Target, a putative pre-16S rRNA nuclease from a Gammaproteobacteria bacterium: MSAPAPRTVLAFDYGLRRIGVAVGNTLTGTAEPLLTLAAQDGEPDWPALSRCISQWQPAVVVVGVPYNEGGKSDRLALAAQGFAARLGERYSFEVHLVDERLSSRAAESDLRERRQSGAKTRRVRRGEVDREAARLLLLQWLRAAPAGRPG

Starting minibinder: MKVFEKKEILPGLVIYEIGGRIIIQKPSMFLDKLEKELENPDNIEAWREVFRALNKLIRYYQKFIGEESENYRRIVELFKKAAEKLKEKQ

Co-folded model of the target and the binder:
Amino acid sequence: MSAPAPRTVLAFDYGLRRIGVAVGNTLTGTAEPLLTLAAQDGEPDWPALSRCISQWQPAVVVVGVPYNEGGKSDRLALAAQGFAARLGERYSFEVHLVDERLSSRAAESDLRERRQSGAKTRRVRRGEVDREAARLLLLQWLRAAPAGRPG
Amino acid sequence: MKVFEKKEILPGLVIYEIGGRIIIQKPSMFLDKLEKELENPDNIEAWREVFRALNKLIRYYQKFIGEESENYRRIVELFKKAAEKLKEKQ
Repeated sequence: MSAPAPRTVLAFDYGLRRIGVAVGNTLTGTAEPLLTLAAQDGEPDWPALSRCISQWQPAVVVVGVPYNEGGKSDRLALAAQGFAARLGERYSFEVHLVDERLSSRAAESDLRERRQSGAKTRRVRRGEVDREAARLLLLQWLRAAPAGRPG
Repeated sequence: MKVFEKKEILPGLVIYEIGGRIIIQKPSMFLDKLEKELENPDNIEAWREVFRALNKLIRYYQKFIGEESENYRRIVELFKKAAEKLKEKQ
């Protein structure tokens, strides 16, 4: 009868000191950077995180997991998985994991290259890199999701 | 504990929000202004603000108003336009 309802998605690029955030939508298959949240040795600023979730009311949340070269979980990857688990315990939305080994490094390399090559009048702030990484992992999820299958 | 926060997302474009609830005084005029911003060339940050605002409005209508609203249909169409504009610039 009607097309599938659009779903608002937040993506988190989890880190021990900062968490990049992006927002997107399944309707368009696109995403934009949003903000960066603080973290203290892996512990998120929960009041700020809760405000973000409350304002955006996401139907789906995506968390990037930085697996090591062999695809195994090290300390950071385990912390990211724990973060996702805590979100799933606190909220009713779906929580999905995405392997960010390829996306995050490309985003950082592109931003640093632009900074050096001609678009560098602004310092690359760490938060900007984190937000772009979150956008790229959200795009990865949007492209791979079952709803994105050939039609 | 929280009051509606006034947020000026672009010059002359104001929303009042609390926890995903949104108040816009004149929705049709608000949408006219968002559409005009998408036609304004070379302002990717304005287009991003339009994208974010429309994404949030879609969710607001889904939860509190209804997808059958004429404004919802217009919001969805403008959202697609915003996404296309941003995709072309990236």

None of these binders was made or assayed; every structure and binding effect was computed.

## Design 1

With p.Phe51Glu, the modelled complex seemed far more loosely bound than the starting one. Phe51, in the binder's second helix, had rested against target Glu32. The glutamate found no lasting partner and the binder docked differently, possibly because an acid had been placed beside another acid. The mutation was dropped.

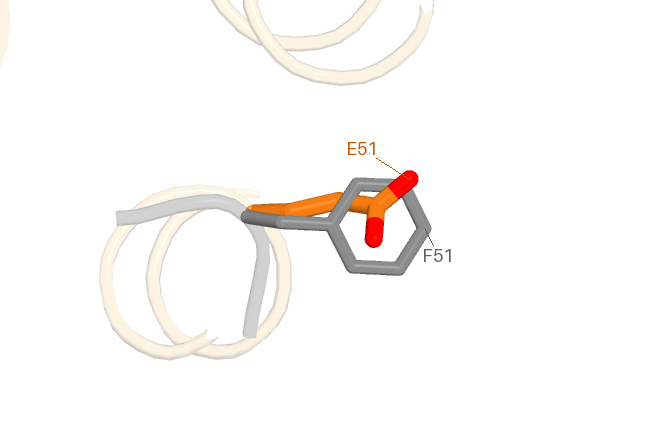
p.Phe51Glu, with the old binder overlaid on the new pose and no target residue near enough to draw; close-ups show old side chains gray, new ones orange and target residues blue. These views use one predicted model apiece and draw its polar contacts as dashes; the discussion ignores those that don't recur across predictions.

## Design 2

Second helix, p.Ile58Met: predicted to be a better binder. Isoleucine had touched target Pro6; methionine kept that contact and also reached Leu27, probably through its longer, flexible nonpolar chain. Binder Phe51, Lys56 and Arg59 gained contacts too, although Phe79 lost Leu27. This became the best design so far.

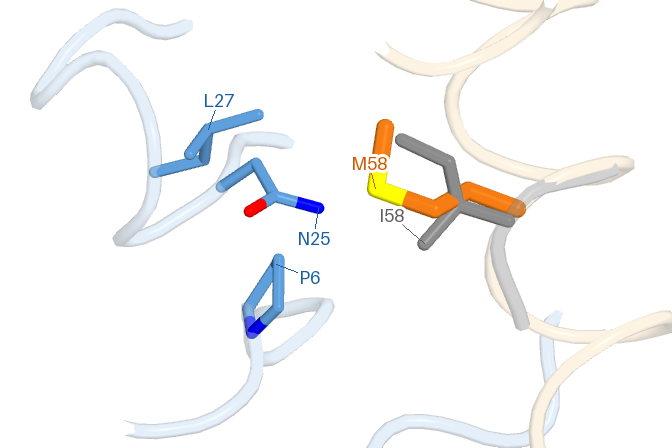
p.Ile58Met with target Pro6, Asn25 and Leu27.

## Design 3

Following p.Phe51Tyr and p.Arg52Glu, the target was expected to be bound far worse than by the best design so far. Phe51 had covered target Gly24 and Thr30 through Glu32, while Arg52 had hydrogen-bonded to the Pro33 backbone and lain against Leu34 and Trp56. The variant could not be placed reliably, so neither mutation could be singled out. Both were discarded.

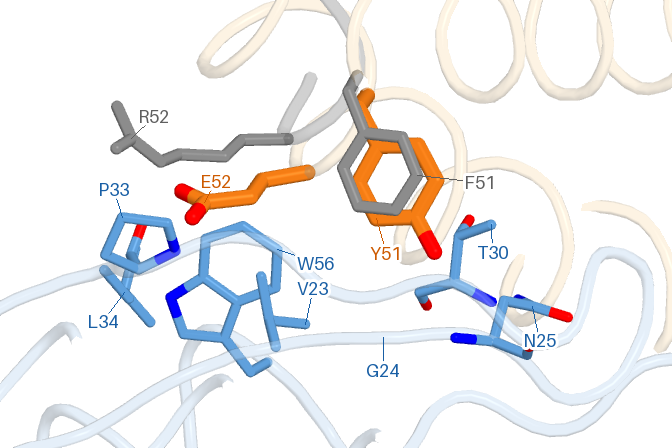
p.Phe51Tyr and p.Arg52Glu, overlaid on the earlier pose, near target Gly24, Thr30, Pro33, Leu34 and Trp56.

## Design 4

Next came p.Phe51Thr, p.Gln62Val and p.Lys63Asp, which together greatly worsened predicted binding. Besides removing the ring at 51, they replaced the residues that had hydrogen-bonded to the target's Pro6 backbone (Gln62) and to Gln57 (Lys63). No trustworthy arrangement emerged to show which change mattered, and none was kept.

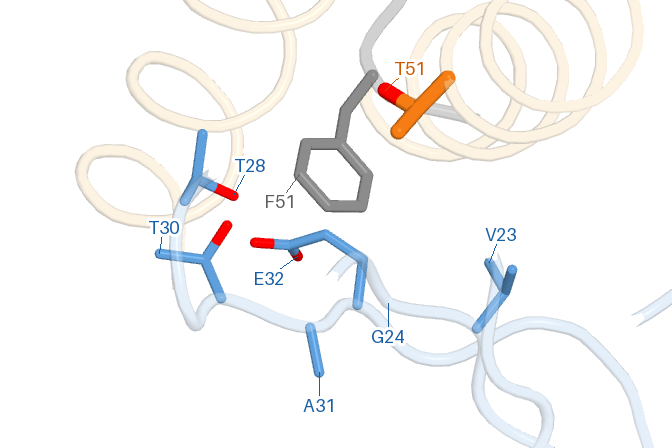
p.Phe51Thr, overlaid on the earlier pose, near target Val23, Gly24, Thr30, Ala31 and Glu32.

## Design 5

The combination of p.Phe51Gln, p.Val76Thr and p.Phe79Thr seemed to diminish predicted affinity sharply. In the binder's third helix, Val76 had grazed target Leu27, and Phe79 had leaned on Asn25 and Thr28. The variant's placement was uncertain, but trading three nonpolar side chains for polar ones plausibly left too little surface to bury. It was set aside.

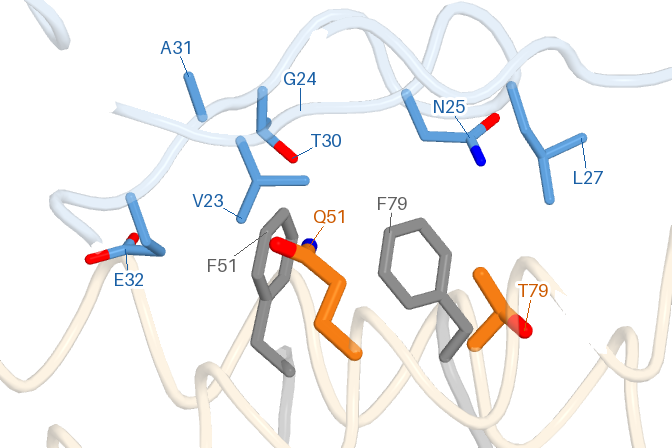
p.Phe51Gln and p.Phe79Thr, overlaid on the earlier pose, near target Gly24, Asn25, Leu27 and Glu32.

## Design 6

The computed verdict on p.Arg48Lys with p.Leu86Ala was a large loss. Binder Arg48 had formed a salt bridge with target Glu32 and touched Pro33, whereas lysine only brushed Glu32. Alanine gave up Leu86's contact with the same glutamate. Binder Arg52 took over the salt bridge, but Phe51 lost three partners, suggesting that the smaller side chains had loosened this whole patch. Neither was retained.

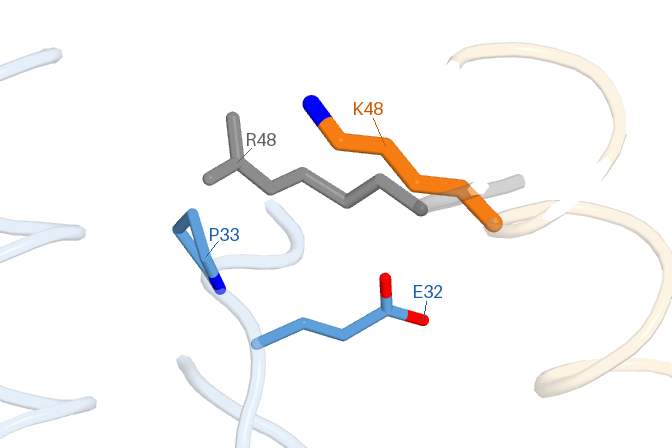
p.Arg48Lys with target Glu32 and Pro33.

## Design 7

With p.Arg52Ile, p.Leu54Ala and p.Phe79Leu, the modelled complex seemed more tightly bound than the best design so far. Ile52 gave up the hydrogen bond to target Pro33 but stayed against Leu34 and Trp56, nonpolar neighbours that may suit it. Leu79 still met Asn25 and Thr28, and position 54 made no persistent contact.

Binder Asn55 settled against target Thr8 and Val23 while losing its bond to Gly24; Met58 lost Leu27, and Gln90 its bond to Arg135. Credit could not be divided, and all three mutations were carried forward.

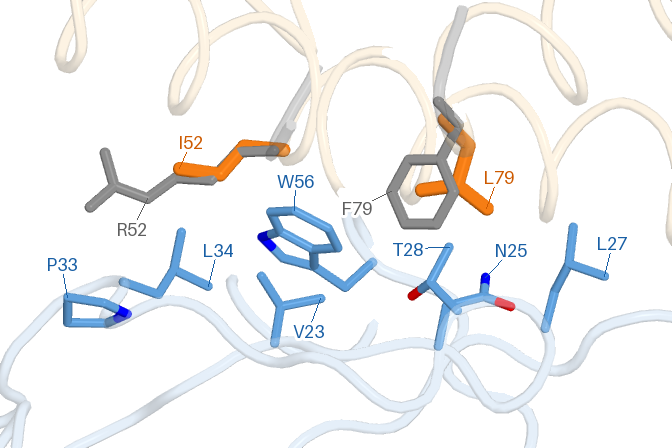
p.Arg52Ile and p.Phe79Leu with target Asn25, Thr28, Pro33, Leu34 and Trp56.

## Design 8

Second helix and C-terminus, p.Lys56Pro, p.Arg59Lys and p.Gln90Tyr: predicted to be a much worse binder. Pro56 kept target Trp56 but lost Gln55, and proline may also have strained the helix. Arg59 had spanned target Thr8, Gln57 and Ala59 and hydrogen-bonded to the Gln57 backbone; lysine merely touched Gln57. Tyr90 kept the hydrogen bond to Glu32 and added contact with Arg135, evidently without compensating. The set was dropped.

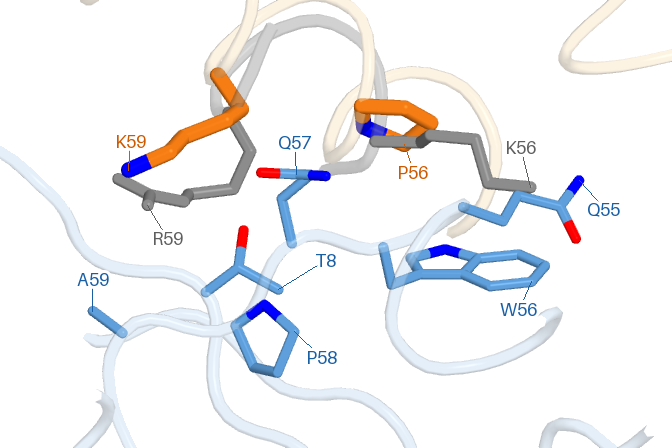
p.Arg59Lys and p.Lys56Pro with target Thr8, Gln55, Trp56, Gln57 and Ala59.

## Design 9

Following p.Gln25Glu and p.Lys63Leu, the target was expected to be bound better than by the best design so far. Binder position 25, in a loop, had no regular partner before or after. Leu63 stayed against target Gln57 without lysine's hydrogen bond, so that bond appeared dispensable. The contacts did not explain the gain. Both mutations were kept.

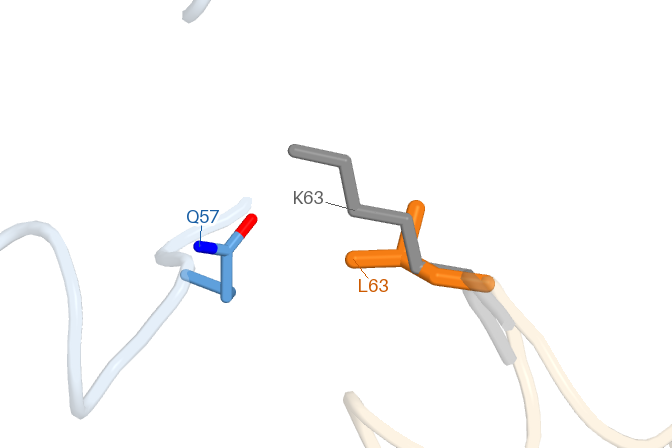
p.Lys63Leu with target Gln57.

## Design 10

Next came p.Phe4Tyr, p.Val50Ala and p.Phe51Glu, which worsened predicted binding. Binder positions 4 and 50 did not engage the target. Phe51 had by then covered target Val23, Gly24, Ala31 and Glu32; glutamate hydrogen-bonded to Thr30 but retained only Glu32 of those four. Lost nonpolar contact and the neighbouring negative charges probably outweighed the new bond. The design was not kept.

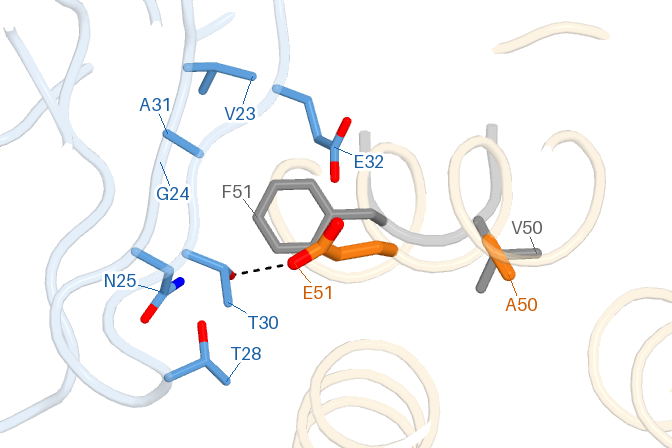
p.Phe51Glu and p.Val50Ala with target Val23, Gly24, Thr30, Ala31 and Glu32.

## Design 11

On its own, p.Leu86His seemed to diminish predicted affinity. Leucine, in the third helix, had lain against target Glu32, which histidine hardly reached. Amid shifting contacts, binder Phe51 lost target Val23 and Ala31, and Ile52 lost Leu34. The flat, polar ring probably fitted less well, and Leu86 stayed.

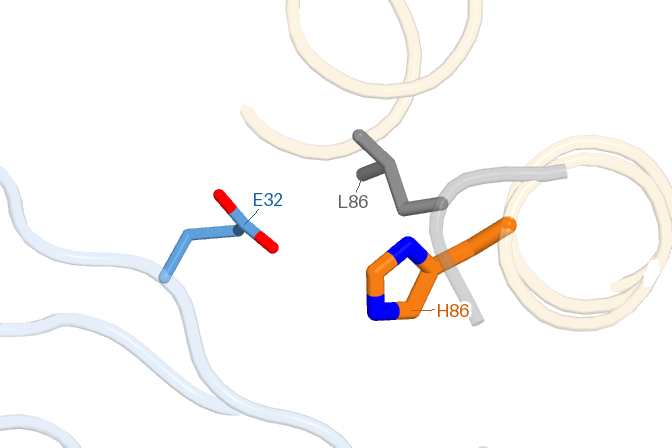
p.Leu86His with target Glu32.

## Design 12

The computed verdict on p.Phe51Tyr, p.Arg59Trp and p.Gln62Glu was a large loss. Tyr51 hydrogen-bonded to target Thr30 but left Val23 and Gly24. Trp59 kept contact with Gln57 alone, without the backbone bond. Glu62, unable to donate a hydrogen bond as glutamine's amide can, lost the link to the Pro6 backbone. Any of these could have contributed, and all were discarded.

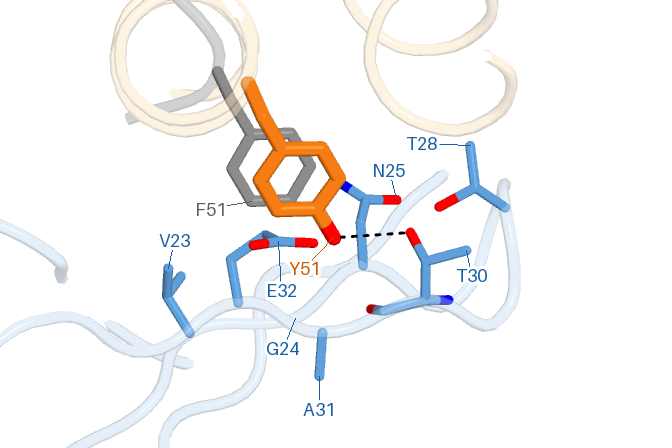
p.Phe51Tyr with target Val23, Gly24, Thr30, Ala31 and Glu32.

## Design 13

With p.Phe51Ile and p.Leu79Asp, the modelled complex seemed far more loosely bound. Ile51 reached only target Glu32, suggesting that nonpolar character alone could not replace the ring. Asp79 hydrogen-bonded to target Asn25 and Thr28, but put a charge where leucine had sat, perhaps at a cost in shedding water. Binder Asn55 also lost contacts with target Thr8. The pair was rejected.

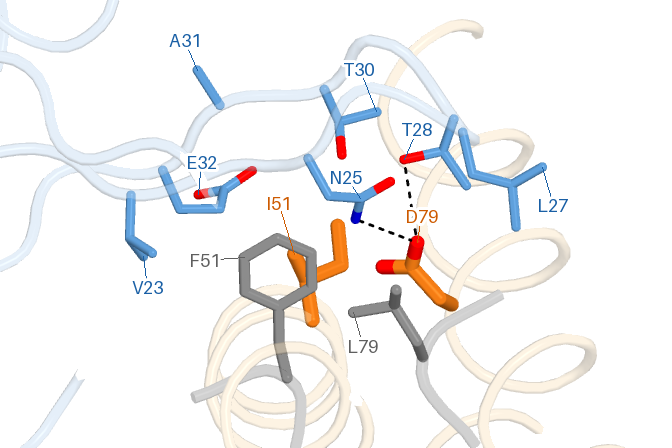
p.Phe51Ile and p.Leu79Asp with target Val23, Asn25, Thr28, Ala31 and Glu32.

## Design 14

Second strand, p.Val14Asp: predicted to be a roughly neutral change. Neither side chain made sustained contact with the target, which likely explained why the charge was tolerated. Val14 was retained.

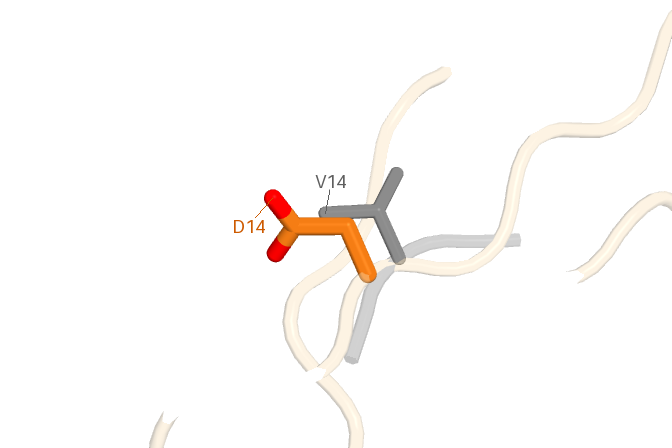
p.Val14Asp, with no target residue near enough to draw.

## Design 15

Following p.Glu67Met, the target was expected to be bound about as well as by the best design so far. Both side chains only skimmed target Ala5 from a binder loop, apparently too lightly for their chemistry to matter. Glu67 remained.

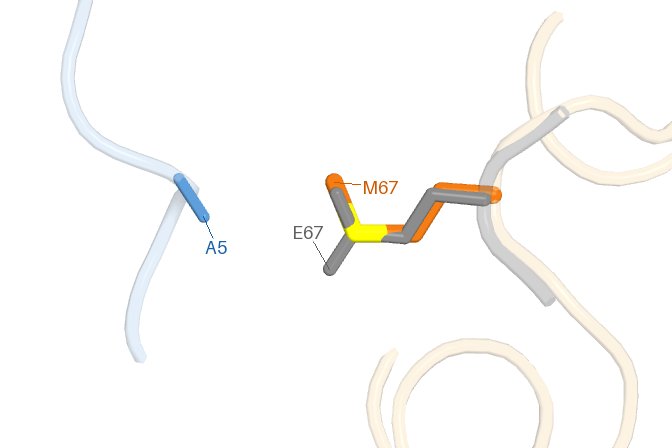
p.Glu67Met with target Ala5.

## Design 16

Next came p.Phe4Tyr, p.Leu13Pro and p.Phe51Glu, which greatly worsened predicted binding. Glu51 again traded the ring's broad contact for a hydrogen bond to target Thr30 and a place beside negatively charged Glu32. Binder positions 4 and 13 were off the interface, although proline may have disturbed the second strand. None was adopted.

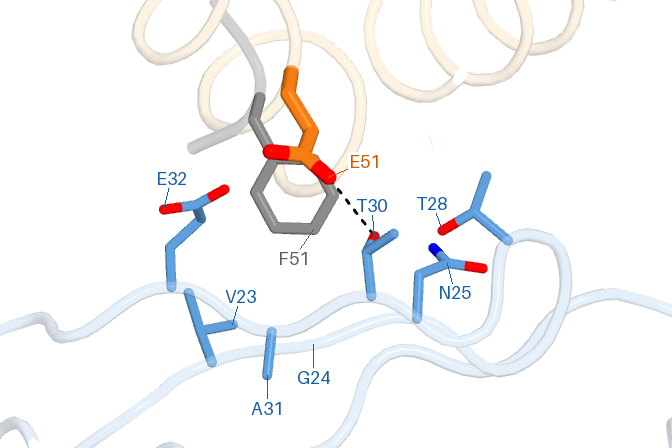
p.Phe51Glu with target Val23, Gly24, Thr30, Ala31 and Glu32.

## Design 17

p.Arg73Lys seemed to leave predicted affinity essentially intact. The swap preserved the charge at a third-helix position where neither residue engaged the target. Arg73 was kept.

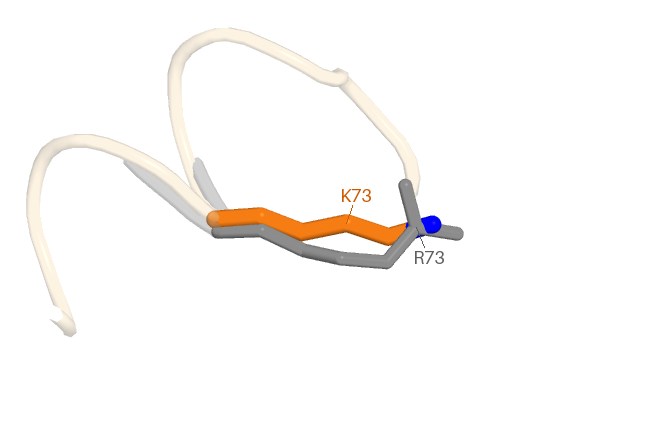
p.Arg73Lys, with no target residue near enough to draw.

## The resulting binder

Design 9 was the best overall, with a confidently modelled interface and far better predicted binding than the start. It carried p.Gln25Glu, p.Arg52Ile, p.Leu54Ala, p.Ile58Met, p.Lys63Leu and p.Phe79Leu.

Final sequence: MKVFEKKEILPGLVIYEIGGRIIIEKPSMFLDKLEKELENPDNIEAWREVFIAANKLMRYYQLFIGEESENYRRIVELLKKAAEKLKEKQ

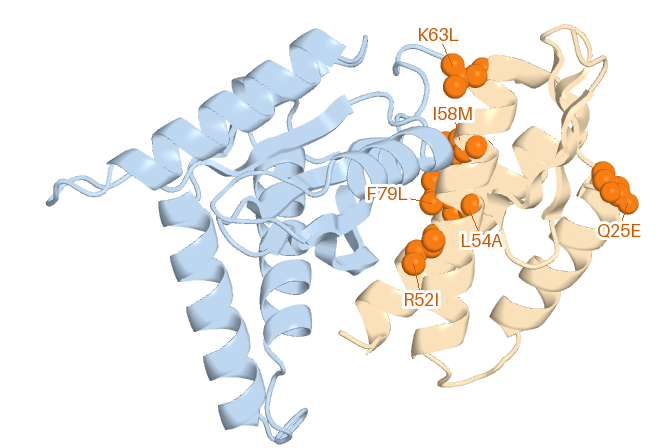
The final complex, with the target pale blue, the binder pale orange and side chains differing from the start as orange spheres.

## What the predictions favored

The binder's second helix carried most of the interface. The predictions favored phenylalanine at 51, over target Val23, Gly24, Ala31 and Glu32; every design replacing it fared worse, though only glutamate was tried alone. Arg48 and Leu86 flanked target Glu32. Asn55, never mutated, hydrogen-bonded to target Thr8 and Asn25, while Arg59 and Gln62 donated bonds to the target backbone at Gln57 and Pro6.

Around these, the predictions favored nonpolar side chains: Met58 against target Pro6, Ile52 against Leu34 and Trp56, Leu63 against Gln57, and Leu79 against Asn25 and Thr28. Only Met58 was shown to help by itself.

They disfavored an acid at 51 and histidine at 86 and, on evidence from combined mutations, polar residues at 79, proline at 56, and replacing Arg48, Arg59 or Gln62. New hydrogen bonds at 51 or 79 never made up for the accompanying losses, and the single changes at peripheral positions 14, 67 and 73 offered no predicted benefit.